Scientist: The target is an SRPBCC family protein from Streptomyces: MAQTSDNRIAVESLLDYTALPAPTLIARAEAVFVTVADVDDLGLWLNELGGTVHRTSAGDGLELWTLLTLTPPSRRRGRVPVRVSVPVPAGELVMDYIRAAVAA

The starting minibinder is: SKEIRIPIYARHNKVHKLFVKKLKKEKEQNGDLMSEEDIKDIDKQIKYFEEVIEKNEKKIAKLKAQ

A model of the two together, with the target as the first chain:
Amino acid sequence: MAQTSDNRIAVESLLDYTALPAPTLIARAEAVFVTVADVDDLGLWLNELGGTVHRTSAGDGLELWTLLTLTPPSRRRGRVPVRVSVPVPAGELVMDYIRAAVAA
Amino acid sequence: SKEIRIPIYARHNKVHKLFVKKLKKEKEQNGDLMSEEDIKDIDKQIKYFEEVIEKNEKKIAKLKAQ
Repeated sequence: MAQTSDNRIAVESLLDYTALPAPTLIARAEAVFVTVADVDDLGLWLNELGGTVHRTSAGDGLELWTLLTLTPPSRRRGRVPVRVSVPVPAGELVMDYIRAAVAA
Repeated sequence: SKEIRIPIYARHNKVHKLFVKKLKKEKEQNGDLMSEEDIKDIDKQIKYFEEVIEKNEKKIAKLKAQ
């Protein structure tokens, strides 16, 4: 519970000074999970924090694209893992601005 | 133009409806294994995507009424 609360505070603090979209925010001990409705919103997180994008099949013609990233370094806090996911149609084309970040 | 925007909104909603269906199925099938916090989190995700779907359906309806 204490680690979960610390992780939530770290990401909420990040959101206070960025324009990053976090329509759902689920804090856990191992990471903070954000689910967005649009690939462009995942792209905003990628552009701000970097990281790698993983694509997994979710069945029924659906894929889940997940950005694995970290909060920025902080003197008072370690970096918190953040996972940003977006549902997309299976076979969706990888746009140029995301392609370099997609895991091989 | 509305000829471009309507298909985009409809395609997004098809995906969002599939995702909502998947979340509801996961909750139904695995609910006994989920904590109260897990249930609250999945319900929050369902509610958010249902709101996005409704908003997009309203946008489509407005464009068609033009």

Colleague: All the structures and binding outcomes here are computed predictions, not measurements.

Scientist: Rank the binder mutant p.Ile42Thr against the starting sequence: which binds more strongly?

Colleague: Neither; they are predicted to be equivalent. At this helix 2 position, neither side chain makes lasting contact with the target. The parent sequence keeps Ile42.

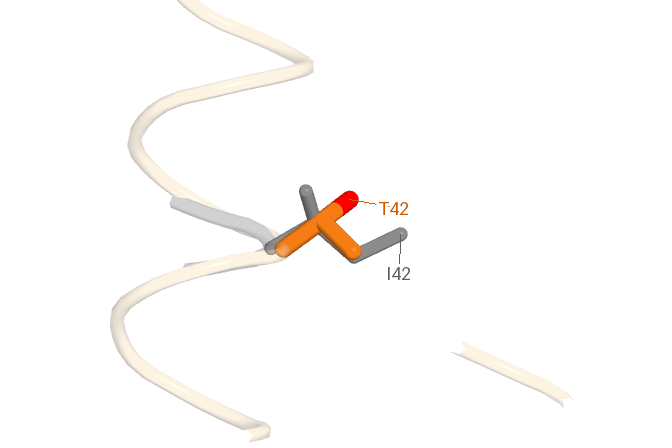
The p.Ile42Thr site has no target residue close enough to draw; close-ups show old side chains gray, new ones orange and target residues blue. Here and below, any dashes link polar atoms that lie close in one sampled model; the discussion ignores those that don't recur across predictions.

Scientist: What is the expected affinity change for p.His16Leu?

Colleague: An increase. In helix 1, His16 hydrogen-bonds to the backbone of Ala37, in a target loop. Leucine packs against that alanine instead, while binder His12 takes over the hydrogen bond, so the interface may gain packing without sacrificing a polar link. This becomes the parent sequence.

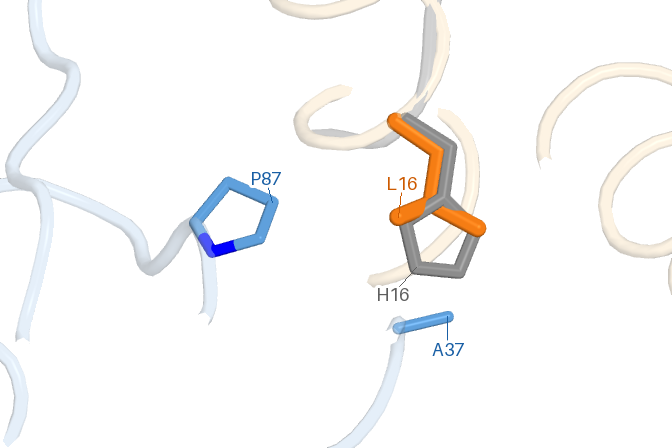
The p.His16Leu change, with target Ala37 and Pro87.

Scientist: Does p.Arg11Phe/p.Val15Gly undermine what the parent sequence does well?

Colleague: No, it is predicted to build on it. In helix 1, Phe11 trades arginine's salt bridge to target Glu92 for packing on that residue and the hydrophobic Val88, Pro89, Val94, Met95 and Ile98. Gly15 only grazes target Pro87, Val88 and Pro89, where valine rested. Glycine may let the helix settle closer, but neither change can take sole credit. Both are carried forward.

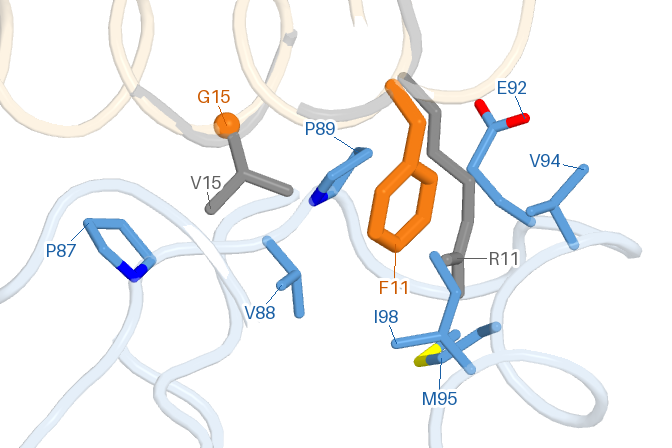
The p.Arg11Phe/p.Val15Gly changes, with the old binder overlaid on the new pose near target Pro87, Val88, Pro89, Glu92, Val94, Met95 and Ile98.

Scientist: Which binds more strongly, p.Phe49Tyr or the parent sequence?

Colleague: The parent sequence, by prediction. Phe49, in helix 2, lies against target Thr24, Thr35, Val36 and Ala37. Tyrosine adds a hydrogen bond to the Thr35 backbone but loses Thr24. Perhaps that bond cannot repay the cost of accommodating the hydroxyl. Phe49 stays.

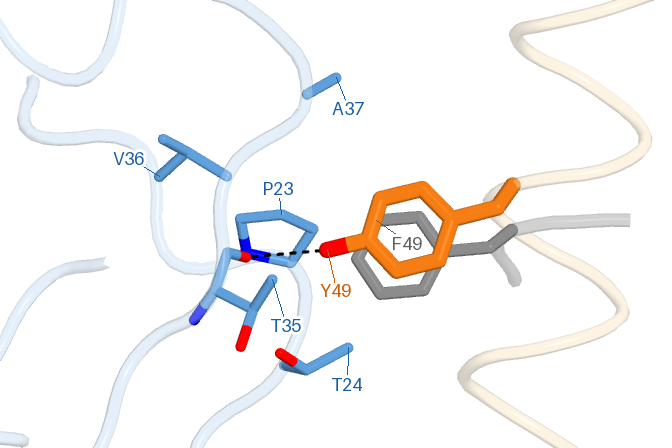
The p.Phe49Tyr change, with target Thr24, Thr35, Val36 and Ala37.

Scientist: What should p.Phe11Leu do to affinity?

Colleague: A large decrease is predicted. Leucine keeps target Pro89 and Glu92 and reaches Tyr97, but gives up Val88, Val94, Met95 and Ile98. Being hydrophobic seems insufficient without the ring's breadth, so Phe11 remains.

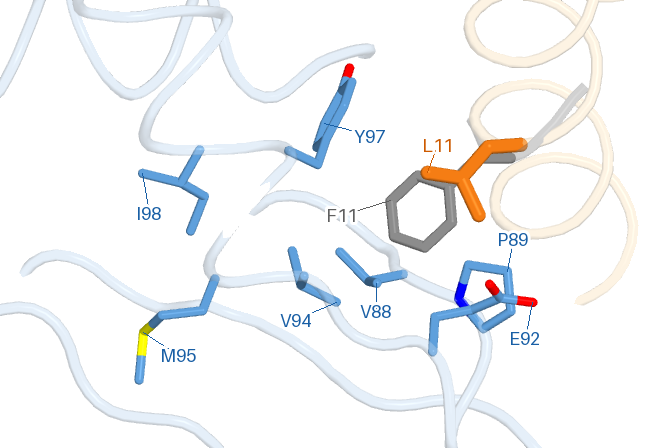
The p.Phe11Leu change, with target Val88, Pro89, Glu92, Val94, Met95, Tyr97 and Ile98.

Scientist: Does p.Phe19Val compromise the parent sequence's binding?

Colleague: Yes, severely, in the prediction. From helix 1, Phe19 covers Thr35, Leu62 and Pro87 on the target's strands. Valine is probably too short to span them, though the mutant cannot be placed reliably enough to tell. It is dropped.

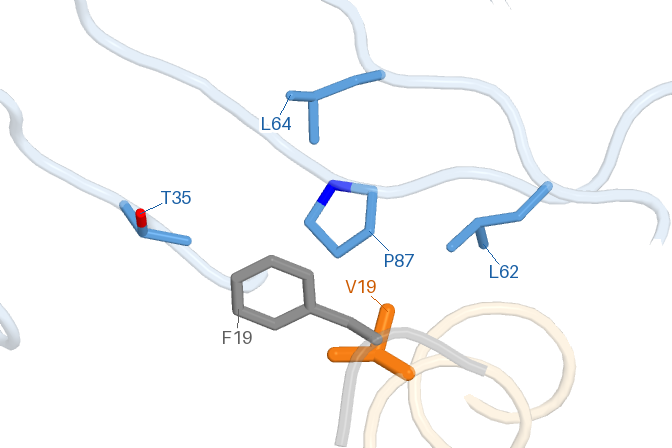
The p.Phe19Val change, with target Thr35, Leu62, Leu64 and Pro87.

Scientist: How does p.Lys14Ile/p.Gly15Ser rank against the parent sequence?

Colleague: The parent sequence is predicted to bind far more strongly. Lys14, in helix 1, packs on target Pro89 and forms a salt bridge with Glu92; isoleucine does neither. Ser15 presses against target Val88 and Pro89, while binder Phe11 loses Val88 and Leu16 loses target Pro87. The missing charge, crowding by serine, or both could be responsible. Neither change is kept.

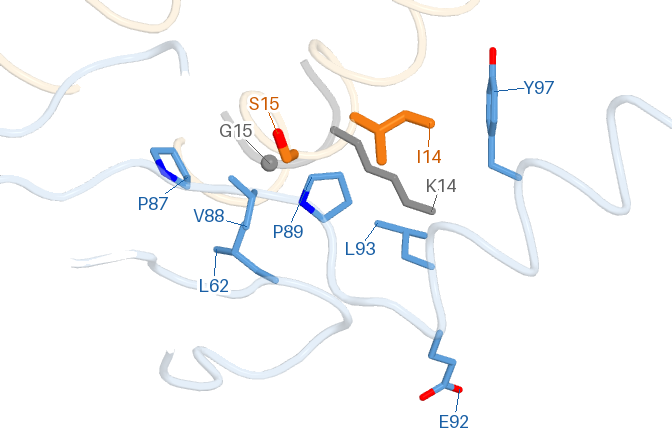
The p.Lys14Ile/p.Gly15Ser changes, with target Pro87, Val88, Pro89 and Glu92.

Scientist: What affinity change is expected for p.Phe11Asn/p.Gly15Asp?

Colleague: A large decrease, with no trustworthy bound structure. Asparagine removes the ring from its hydrophobic patch, and aspartate puts a charge where glycine skims target Leu62, Pro87, Val88 and Pro89. Either could plausibly disrupt packing. The parent sequence stands.

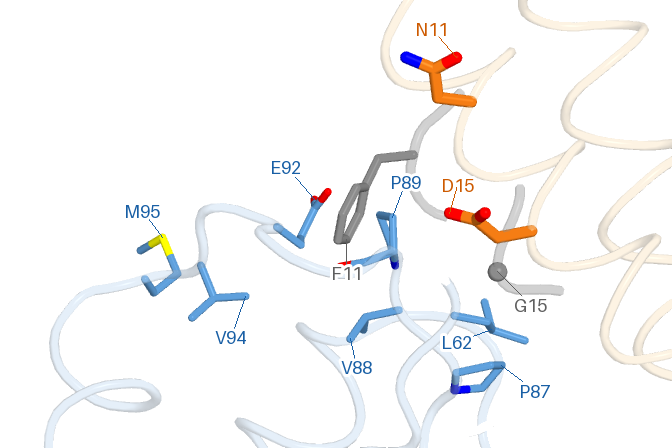
The p.Phe11Asn/p.Gly15Asp changes, with target Leu62, Pro87, Val88, Pro89, Glu92 and Val94.

Scientist: Does p.Lys44Tyr undercut the parent sequence?

Colleague: No, predicted binding improves. Lys44, in helix 2, has no stable partner on the target. Tyrosine packs on target Thr24 and hydrogen-bonds to the Pro23 backbone, apparently extending the interface from an idle position. The parent sequence now carries Tyr44.

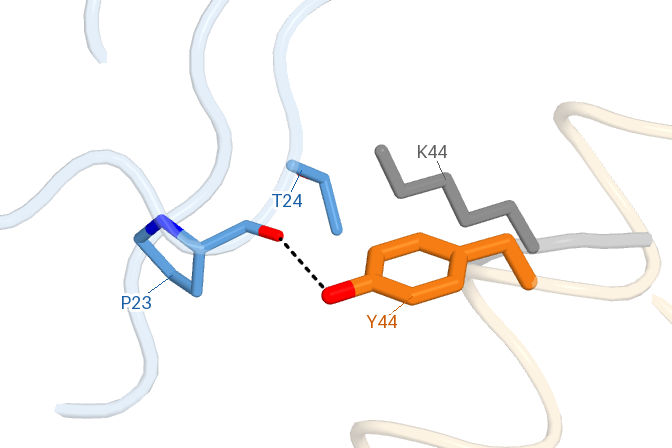
The p.Lys44Tyr change, with target Pro23 and Thr24.

Scientist: Between p.Gln45His and the parent sequence, which is stronger?

Colleague: The parent sequence is predicted to be. Gln45, in helix 2, rests on target Thr24. Histidine adds a hydrogen bond there and touches Ile26, while binder Asp41 loses its own packing on Ile26. The stiffer ring may displace that neighbor, but the contacts do not clearly explain the decline. Gln45 stays.

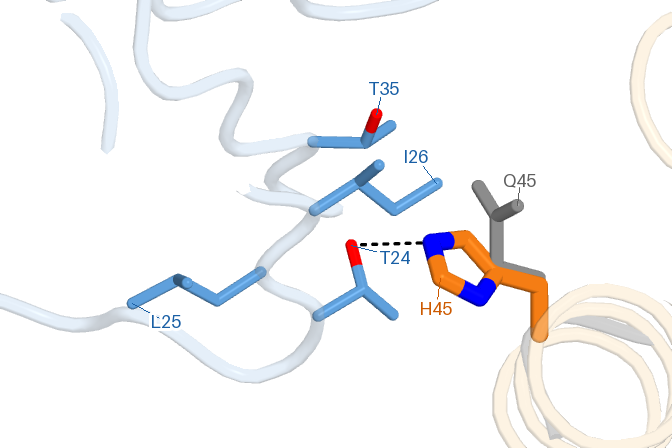
The p.Gln45His change, with target Thr24 and Ile26.

Scientist: What is the expected effect of p.Phe11Ile on affinity?

Colleague: A large decrease. Isoleucine retains target Pro89, Glu92 and Tyr97 but misses Val88, Leu93 and Val94. Binder Pro7 and Ile8 also lose target Ile98, suggesting that the ring helps seat this end of helix 1. Phe11 is retained.

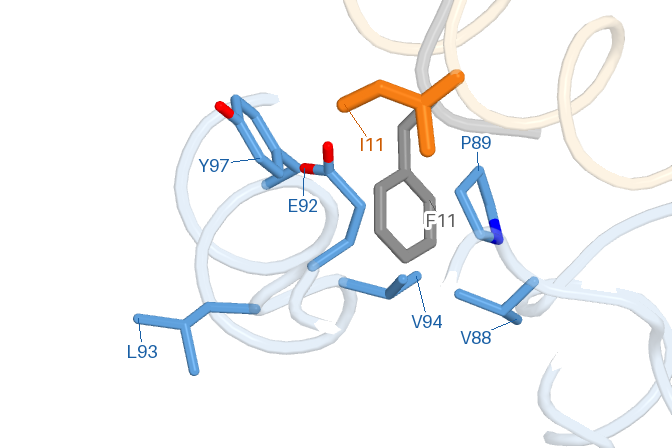
The p.Phe11Ile change, with target Val88, Pro89, Glu92, Leu93, Val94 and Tyr97.

Scientist: Does p.Tyr48Val undermine the parent sequence's hold?

Colleague: No, the predicted hold strengthens. In helix 2, Tyr48 touches only target Pro23, whereas valine packs on Thr24 too. Binder Tyr44 gains a hydrogen bond to the target's Leu25 backbone, and binder Asp41 a salt bridge to target Arg28. The smaller side chain may let the helix fit this strand better. Val48 joins the parent sequence.

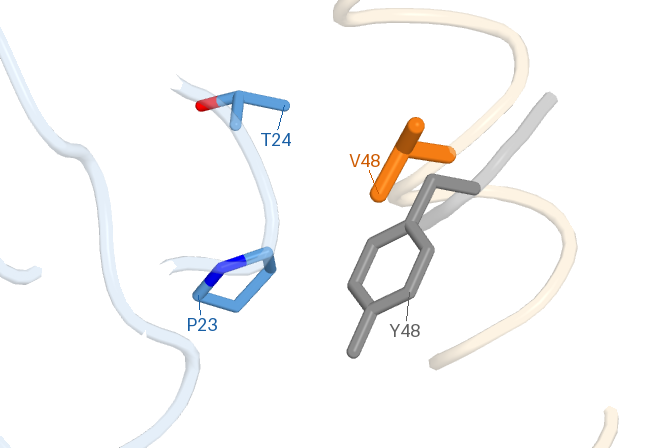
The p.Tyr48Val change, with target Pro23 and Thr24.

Scientist: Where does p.Phe11His rank beside the parent sequence?

Colleague: Below it in predicted binding. Histidine touches target Pro89 and hydrogen-bonds to Glu92, but abandons Val88, Leu93, Val94 and Tyr97, and binder Pro7 loses its packing on the target's helix. A smaller, polar ring seems less suited to this oily patch. Phe11 stays.

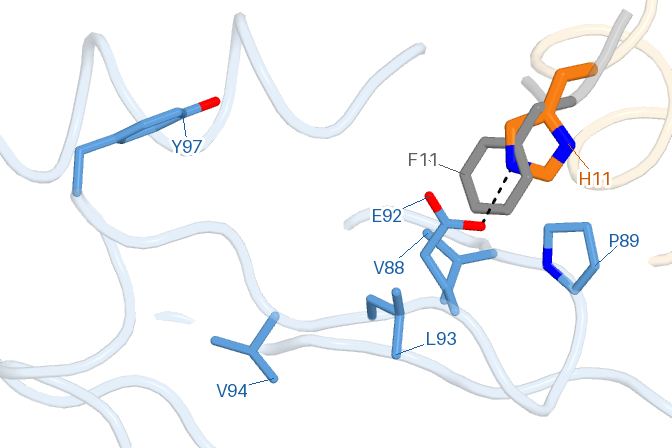
The p.Phe11His change, with target Val88, Pro89, Glu92, Leu93, Val94 and Tyr97.

Scientist: And the expected affinity change for p.Leu16Gln?

Colleague: None to speak of. Glutamine swaps leucine's packing on target Ala37 and Pro87 for a hydrogen bond to the Ala37 backbone. Histidine makes that bond too, so leucine's earlier advantage may reflect shape more than hydrophobicity. We keep Leu16.

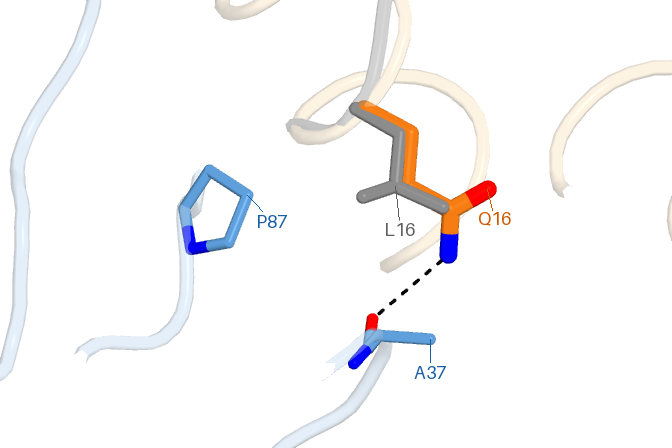
The p.Leu16Gln change, with target Ala37 and Pro87.

Scientist: Does p.Pro7Val weaken the parent sequence?

Colleague: No, it is predicted to keep pace. Early in helix 1, Pro7 packs on target Tyr97, Ile98 and Ala101. Valine, similarly compact and apolar, holds Tyr97 and Ala101, which appears sufficient. Pro7 remains.

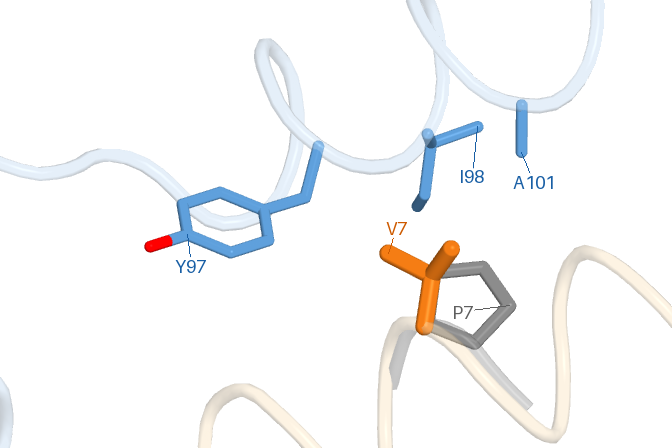
The p.Pro7Val change, with target Tyr97, Ile98 and Ala101.

Scientist: Which binds more strongly, p.Pro7Ile/p.Phe19Arg or the parent sequence?

Colleague: The parent sequence, by a wide predicted margin; the mutant's placement is uncertain. Arginine would bring a charge to the largely apolar surface of target Thr35, Leu62 and Pro87. Earlier results make losing Phe19 the likelier cause, but Ile7 could also crowd the target's helix. Neither is adopted.

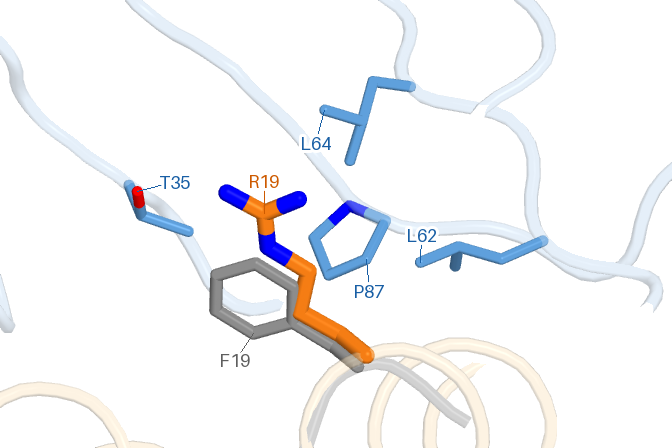
The p.Pro7Ile/p.Phe19Arg mutant overlaid on the parent sequence's pose, showing position 19 with target Thr35, Leu62, Leu64 and Pro87.

Scientist: Which design is best overall?

Colleague: The one carrying p.Arg11Phe/p.Val15Gly/p.His16Leu/p.Lys44Tyr/p.Tyr48Val, with a confidently modelled interface and far stronger predicted binding than the start: SKEIRIPIYAFHNKGLKLFVKKLKKEKEQNGDLMSEEDIKDIDYQIKVFEEVIEKNEKKIAKLKAQ

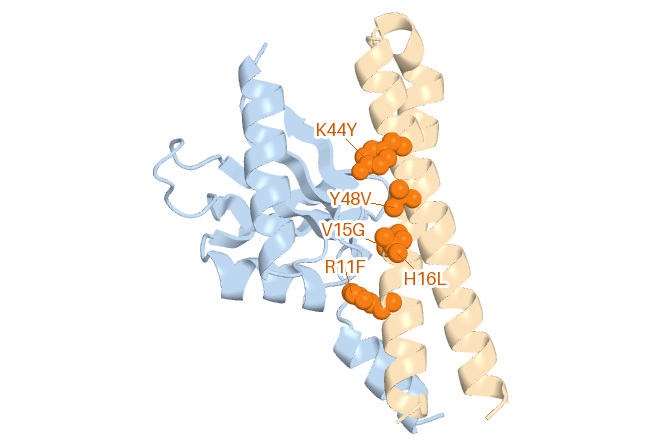
The whole final complex, with the target pale blue, the binder pale orange and side chains that differ from the start as orange spheres.

Scientist: What does this target want from a binder?

Colleague: The predictions favor broad, apolar rings on binder helix 1: Phe11 on the target patch from Val88 to Tyr97, and Phe19 across target Thr35, Leu62 and Pro87. Between them, they favor glycine at 15 and Lys14 pairing with target Glu92, though neither is tested alone. Position 7 accepts proline or valine, and 16 leucine or glutamine.

On helix 2, they favor tyrosine at 44 for packing and a backbone hydrogen bond, glutamine at 45, compact valine at 48 and phenylalanine at 49, all around target Thr24. Binder Asp38 and Asp41 pair with target Arg28. The predictions argue against smaller or polar replacements at 11 and 19, and against chasing hydrogen bonds at the expense of packing, as with histidine at 11 or tyrosine at 49.